Editing a nanobody against ribosomal protein uL23

The target was bacterial large ribosomal subunit protein uL23: MDLDQVIIKPVITEKSTLIRDKQNKYVFIVDKKADKISIYKAIKNMFNVSPLKINVINVGGKLKRVRYKYGFTSSFKKAVITLKKGDKIAIFEGV

The starting nanobody, numbered sequentially along its chain, was: DVQLQASGGGSVQAGGSLRLSCVASQNLSRNYLMGWYRQVPGSQRERVALIFRDSTYYAGSVEGRFTISRDNAKNSIYLQMNNLKPEDSAVYYCRAARRGSYWGQGTQVTVSS

Folding the sequences together gives this model.
Amino acid sequence: MDLDQVIIKPVITEKSTLIRDKQNKYVFIVDKKADKISIYKAIKNMFNVSPLKINVINVGGKLKRVRYKYGFTSSFKKAVITLKKGDKIAIFEGV
Amino acid sequence: DVQLQASGGGSVQAGGSLRLSCVASQNLSRNYLMGWYRQVPGSQRERVALIFRDSTYYAGSVEGRFTISRDNAKNSIYLQMNNLKPEDSAVYYCRAARRGSYWGQGTQVTVSS
Repeated sequence: MDLDQVIIKPVITEKSTLIRDKQNKYVFIVDKKADKISIYKAIKNMFNVSPLKINVINVGGKLKRVRYKYGFTSSFKKAVITLKKGDKIAIFEGV
Repeated sequence: DVQLQASGGGSVQAGGSLRLSCVASQNLSRNYLMGWYRQVPGSQRERVALIFRDSTYYAGSVEGRFTISRDNAKNSIYLQMNNLKPEDSAVYYCRAARRGSYWGQGTQVTVSS
């Protein structure tokens, strides 16, 4: 997998901000096929930090009724990136 | 070092429109998060709209009224602000971030009722 395709977008919410402030953890949406090794390399390449820990969460689609048919909601993969003290990802800086 | 120049602020009546522009001094890769923040005196700077690659974010208070866009050929981002309200009055700052963070000078937006 191309490293430029691993990270899709940062998750910027009140909850993710609290986790960053309290635990130095950063949340991204990543490609569904990305593994921890590719996520680590992508973070290091893109932001010049070396994660201490990467937790991956697979968020599956749910069966829903849309009009007269059933369909699944979109599925996605989250990565929770733990950094050592002193390391930061500038994207999440600011209020 | 990246330098950012913000422009397009001004005074408008409620319901009006403005378009902010922010030009970067050099070509920024798609891996930069860019966006607009605003600040009212006595308050912290708040996020208004962000763009990262093909993804955009909007504050709830501006969603549906503001549109951020990026023109890589011109090293620029824009904020189209429609249906402006007095509570949108603030100094608007553009920002670019990847490994470091860079801020433009503010541009004043004033919306009168």

Every structure and outcome here was computed, and none was measured.

The first candidate, L50F+F52L+R98K, lowered predicted binding sharply. In the starting binder, CDR2 residue Leu50 had grazed target Ile12 and Phe52 had rested on target Lys9 and Pro10, while Arg98 in CDR3 had hydrogen-bonded to the backbone of target Met46. The candidate had no reliable pose, so blame could not be assigned, and the starting design remained the incumbent.

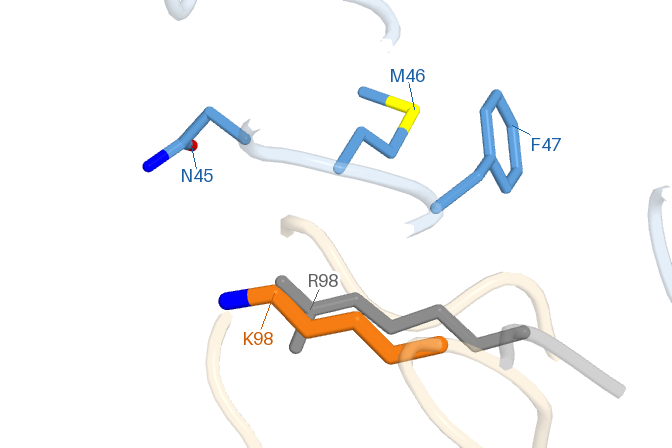
R98K beside target Asn45, Met46 and Phe47, with the old side chain gray, the new one orange and target residues blue. Here and below, any dashes link polar atoms that lie close in one sampled model; the discussion ignores those that don't recur across predictions.

The R30A+R53I+R95K change seemed to hurt modelled binding badly. Binder Arg30 in CDR1 and Arg53 in CDR2 had both formed salt bridges with target Asp4, and Arg95 in CDR3 had hydrogen-bonded to the backbone of target Ala90 and Glu93. No dependable pose emerged, and the joint edit could not show which arginine mattered most.

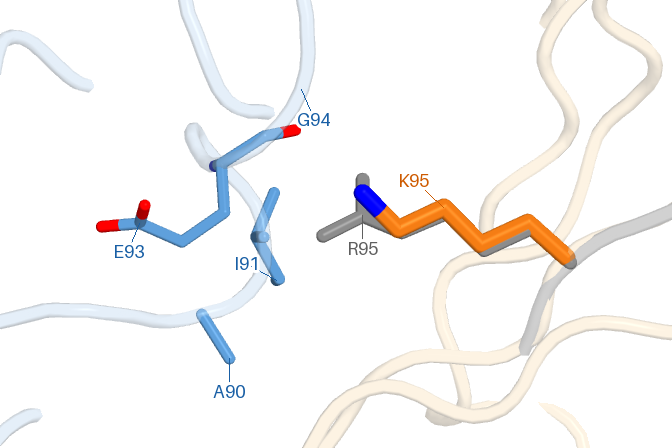
R95K, laid onto the earlier design's pose, near target Ala90, Ile91, Glu93 and Gly94.

With R30G, the predicted association deteriorated greatly. Glycine has no side chain to pair with target Asp4, and it made no lasting contact. Binder Arg53 also lost its salt bridge to Asp4, while Asn31 and Arg95 lost their packing on target Met46 and Glu93, respectively. Arg30 appeared to steady more than its own contact.

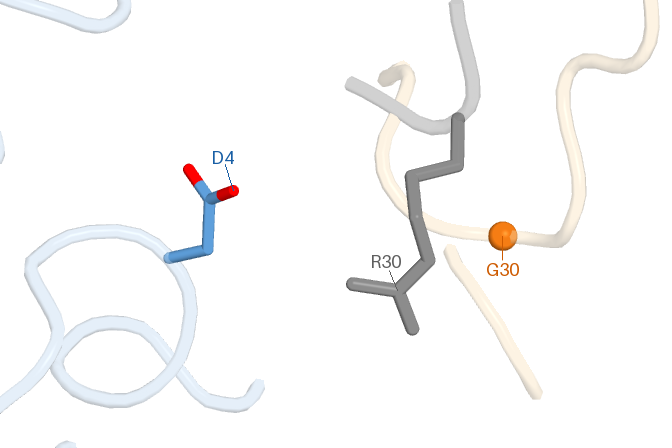
R30G beside target Asp4.

Against the incumbent, N31I lowered predicted affinity. Asn31 in CDR1 had lain against target Met46, but isoleucine, although more hydrophobic, found no stable contact. Binder Tyr32 took over that packing, while the Arg53 salt bridge and some CDR3 contacts with target Ala90 and Glu93 disappeared. The branched side chain may have shifted the loop.

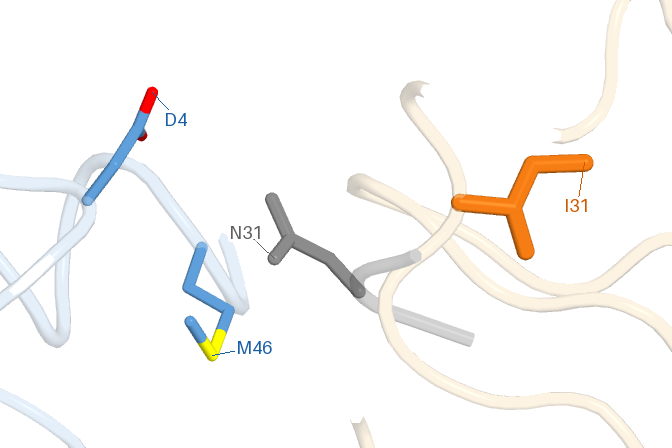
N31I near target Asp4 and Met46.

With Y57K in place, computed binding stayed about level. Tyr57 in CDR2 had only brushed target Ile12, whereas lysine packed on it and hydrogen-bonded to its backbone, and binder Phe52 gained contact with target Ile8. The added contacts brought no clear advantage, so the incumbent kept its tyrosine.

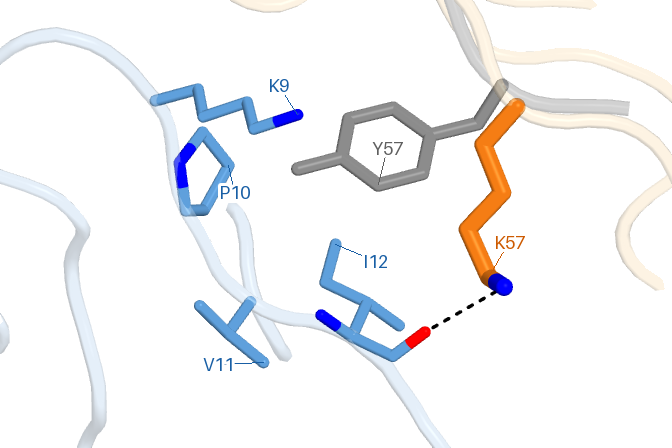
Y57K alongside target Lys9, Pro10, Val11 and Ile12.

For predicted binding, R30I was harmful. Isoleucine made no consistent target contact, and both binder salt bridges to target Asp4 vanished, as they had with glycine. The penalty was smaller this time, but hydrophobic bulk did not replace a long, positively charged side chain.

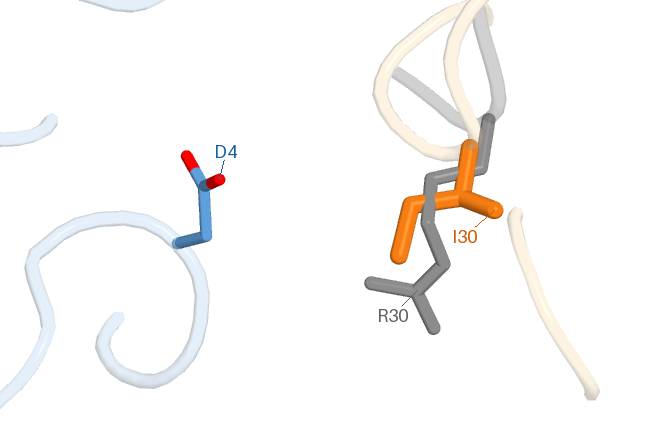
R30I next to target Asp4.

For R53N, modelled binding went down. Arg53 had combined its salt bridge with hydrogen bonds to the backbone of target Asp4 and Ile7. Asparagine bonded to the backbone of Ile7 and Ile8 but had no charge to offer Asp4, and the Arg30 bridge broke too. New contacts from binder Tyr37 and Phe52 did not compensate. The arginines at 30 and 53 seemed to depend on each other.

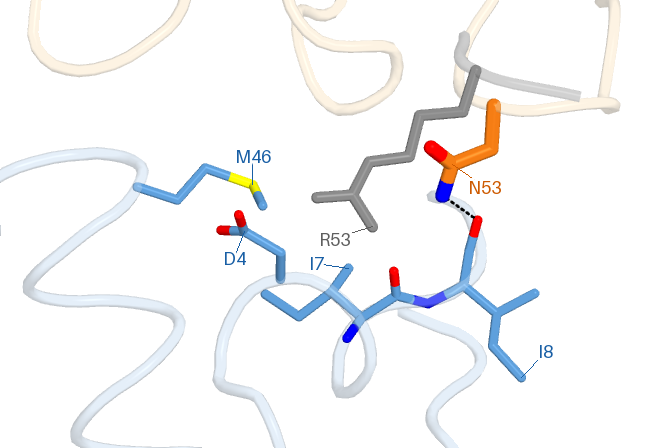
R53N among target Asp4, Ile7, Ile8 and Met46.

The F52H change seemed to hurt predicted binding severely. Phe52 had covered Lys9 and Pro10 on a target strand, and with histidine the complex had no trustworthy pose. A smaller, more polar ring was probably a poor match for proline and the hydrocarbon stem of lysine.

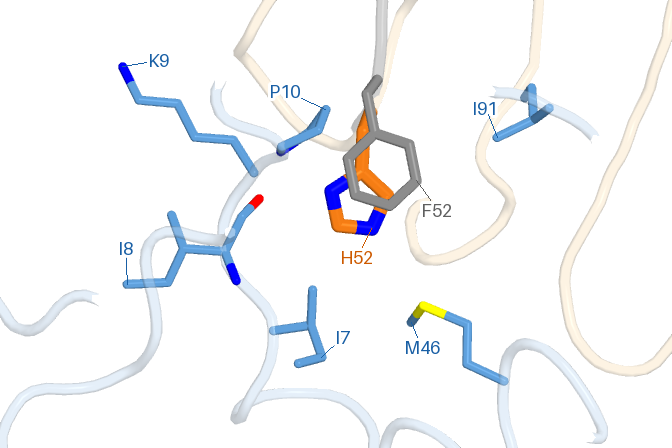
F52H with target Ile7, Ile8, Lys9, Pro10, Met46 and Ile91.

With R98L, the modelled association improved. Binder Arg98 had packed on target Met46 and bonded to its backbone, whereas leucine packed on the neighboring Phe47 in the same helix. This arginine had formed no salt bridge, and a nonpolar side chain plausibly suited the aromatic surface better. The candidate became the incumbent, carrying Leu98 forward.

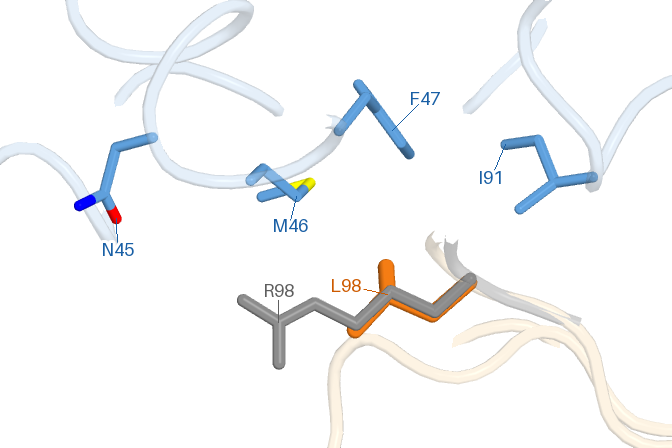
R98L beside target Asn45, Met46, Phe47 and Ile91.

Relative to that incumbent, R53L cut predicted affinity steeply. Leucine merely grazed target Ile7, giving up the arginine's backbone hydrogen bonds and its salt bridge to target Asp4, and binder Arg30 again lost its own bridge. Asparagine's milder penalty suggested that hydrogen bonding counted here as well as charge.

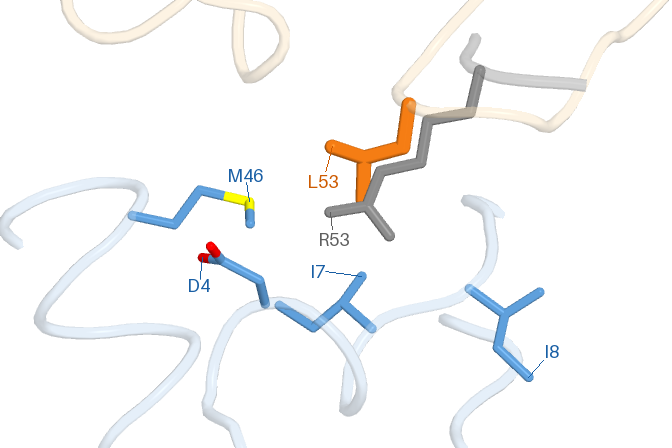
R53L near target Asp4, Ile7, Ile8 and Met46.

With R95L in place, computed binding fell. Leucine packed on target Ile91 but could not reproduce the hydrogen bonds from Arg95 to the backbone of target Ala90 and Glu93. Binder Arg47 picked up the Glu93 backbone and Phe52 gained packing, yet the Arg30 salt bridge was lost. Where this target helix gave way to a loop, the backbone apparently favored a hydrogen-bond donor.

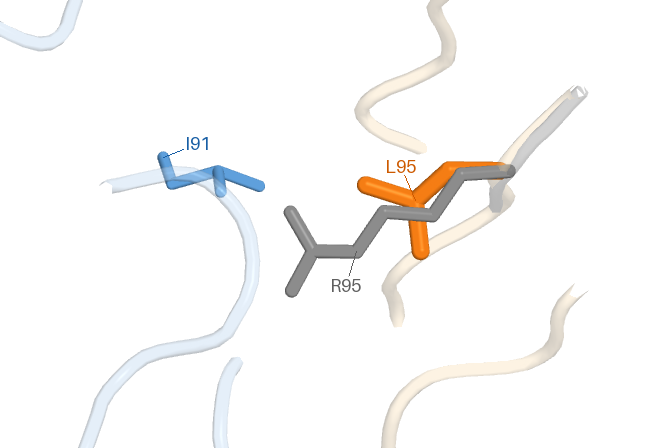
R95L by target Ile91, with the old binder laid onto the new pose.

For modelled binding, R30N was very harmful. In the incumbent, Arg30 had engaged both the charge and the backbone of target Asp4, and the short, neutral asparagine held neither. Binder Leu33, Tyr37 and Leu50 gained contacts around target Ile91 and Phe92, while Leu98 and Arg99 came off target Phe47, suggesting that the binder had shifted. Polarity alone was evidently insufficient.

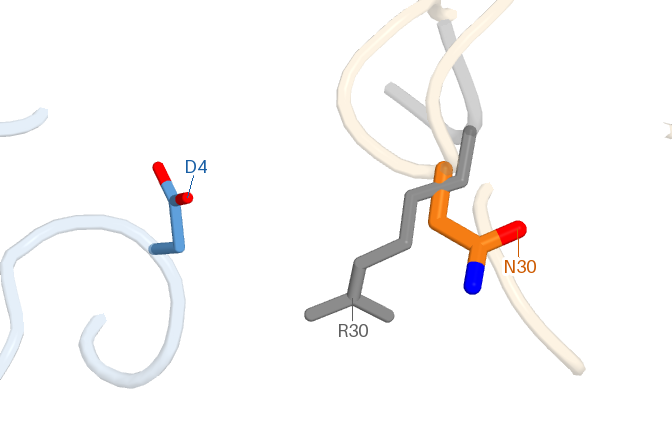
R30N beside target Asp4.

For R53E, predicted binding went far down. The edit put a negative charge where the binder's arginine had paired with target Asp4, and no credible pose remained. Repulsion was a likely cause, together with the loss of donors for the backbone of target Asp4 and Ile7.

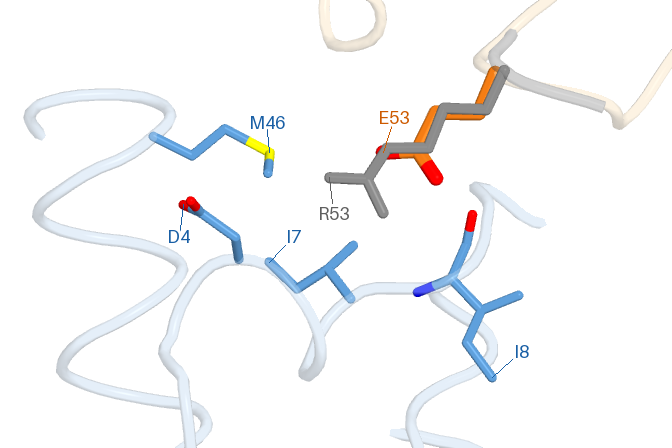
R53E with target Asp4, Ile7, Ile8 and Met46.

The Y57V change seemed to hurt computed binding. In the current incumbent, Tyr57 had packed on target Ile12 and hydrogen-bonded to the backbone of target Pro10, whereas valine kept no regular contact. Since lysine had been tolerated earlier, this position probably needed reach and a donor more than an aromatic ring.

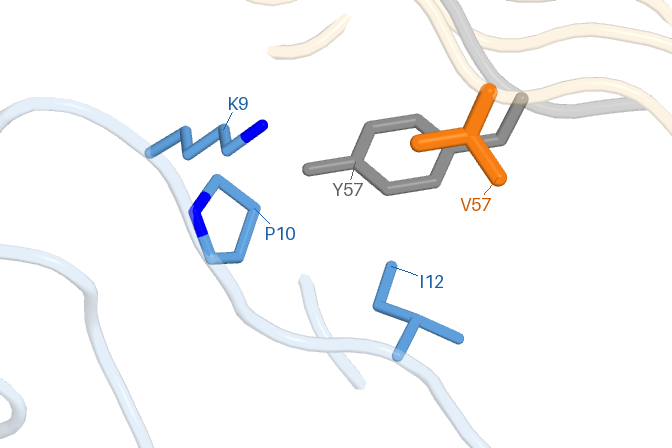
Y57V near target Lys9, Pro10 and Ile12.

With F52Y+G100R+S101Y, the predicted association improved. Binder Tyr52 kept the packing on target Lys9 and Pro10 and added Ile8. In CDR3, Arg100 only skimmed target Ala90, as glycine had, but Tyr101 lay against target Glu93 and Gly94, where serine had made no steady contact. Binder Arg95 also gained a hydrogen bond to the target Ile91 backbone, and framework Trp103 reached target Val95. The candidate became the incumbent, though this comparison could not divide the credit.

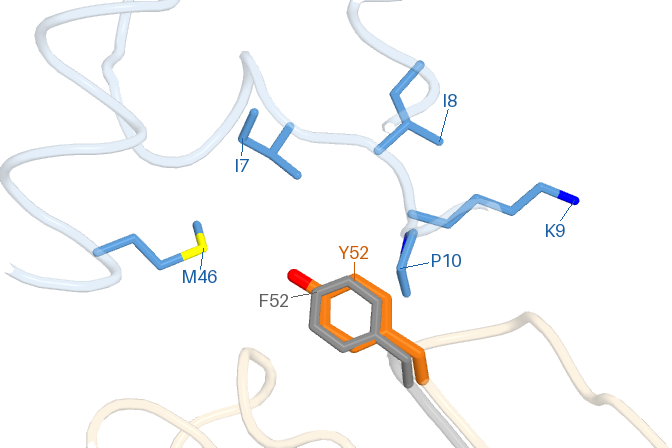
F52Y beside target Ile7, Ile8, Lys9, Pro10 and Met46.

Against the new incumbent, R30H+Y57E+Y101E greatly lowered predicted affinity. Binder His30 hydrogen-bonded to target Asp4 but formed no salt bridge. Glu57 and Glu101 scarcely met the surfaces the tyrosines had covered, at target Ile12 and at Glu93 and Gly94, and binder Ala97 left target Ile91. Glu101 may also have been repelled by Glu93, but any of the edits could have contributed.

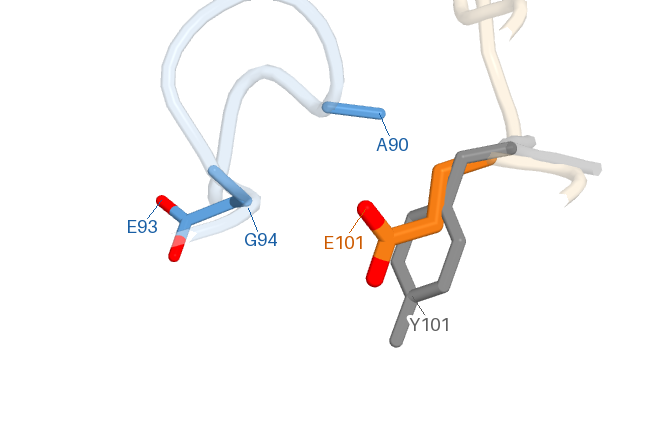
Y101E near target Ala90, Glu93 and Gly94.

With Y52F in place, modelled binding rose. Phenylalanine packed on target Ile8, Lys9 and Pro10 just as tyrosine had, and binder Asn31 lost a hydrogen bond to target Asp4, so the contacts did not explain the gain. The reversion did suggest that the earlier improvement had come from G100R+S101Y, with Tyr101 the likelier contributor given its packing. This candidate became the incumbent.

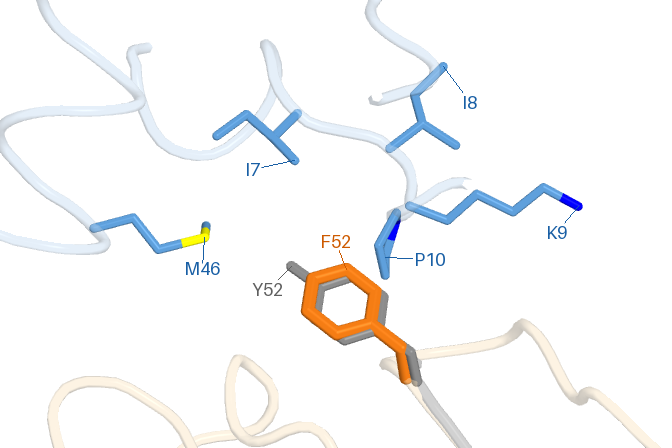
Y52F beside target Ile7, Ile8, Lys9, Pro10 and Met46.

For predicted binding, L50Y+Y57E+L98P was strongly harmful. Binder Tyr50 packed on target Pro10 and Ile12 and bonded to the Pro10 backbone, much as Tyr57 had, while Glu57 formed a salt bridge with target Lys9. Pro98, however, traded leucine's packing on target Phe47 for a backbone hydrogen bond with target Ala90, and binder Arg95 and Arg99 lost contacts. Proline may have distorted CDR3, although its effect was not isolated.

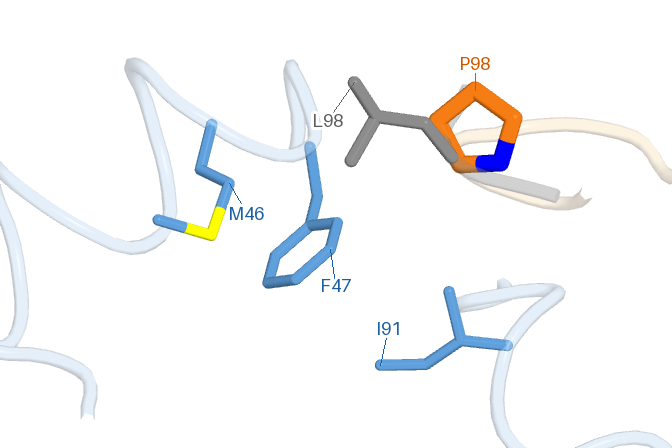
L98P near target Met46, Phe47 and Ile91.

The best design overall carried R98L+G100R+S101Y and was predicted to bind far better than the starting nanobody, with a confidently modelled interface. Its sequence was: DVQLQASGGGSVQAGGSLRLSCVASQNLSRNYLMGWYRQVPGSQRERVALIFRDSTYYAGSVEGRFTISRDNAKNSIYLQMNNLKPEDSAVYYCRAALRRYYWGQGTQVTVSS

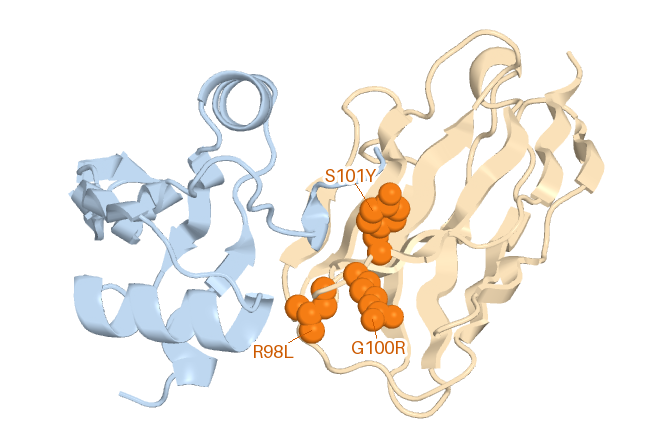
The whole final complex, with the target pale blue, the binder pale orange and side chains that differ from the start as orange spheres.

The predictions favored arginine at both binder positions 30 and 53, converging on target Asp4, and at position 95, donating hydrogen bonds to the backbone of target Ala90, Ile91 and Glu93. Along the target stretch from Ile8 to Ile12, they favored phenylalanine at binder position 52 and a long hydrogen-bond donor, tyrosine or lysine, at 57. They preferred leucine to arginine at binder position 98, against target Phe47, and supported tyrosine at 101, against target Glu93 and Gly94, though it was only introduced together with Arg100. Binder Leu33 and Ala97 on target Ile91, and Arg99 along target Asn45 to Asn48, also contributed contacts but were never varied.

The predictions disfavored removing or reversing the positive charge facing target Asp4, and likewise isoleucine at binder position 31, histidine at 52, valine at 57 and leucine at 95. New contacts generally did not make up for disturbing the binder's hold on Asp4.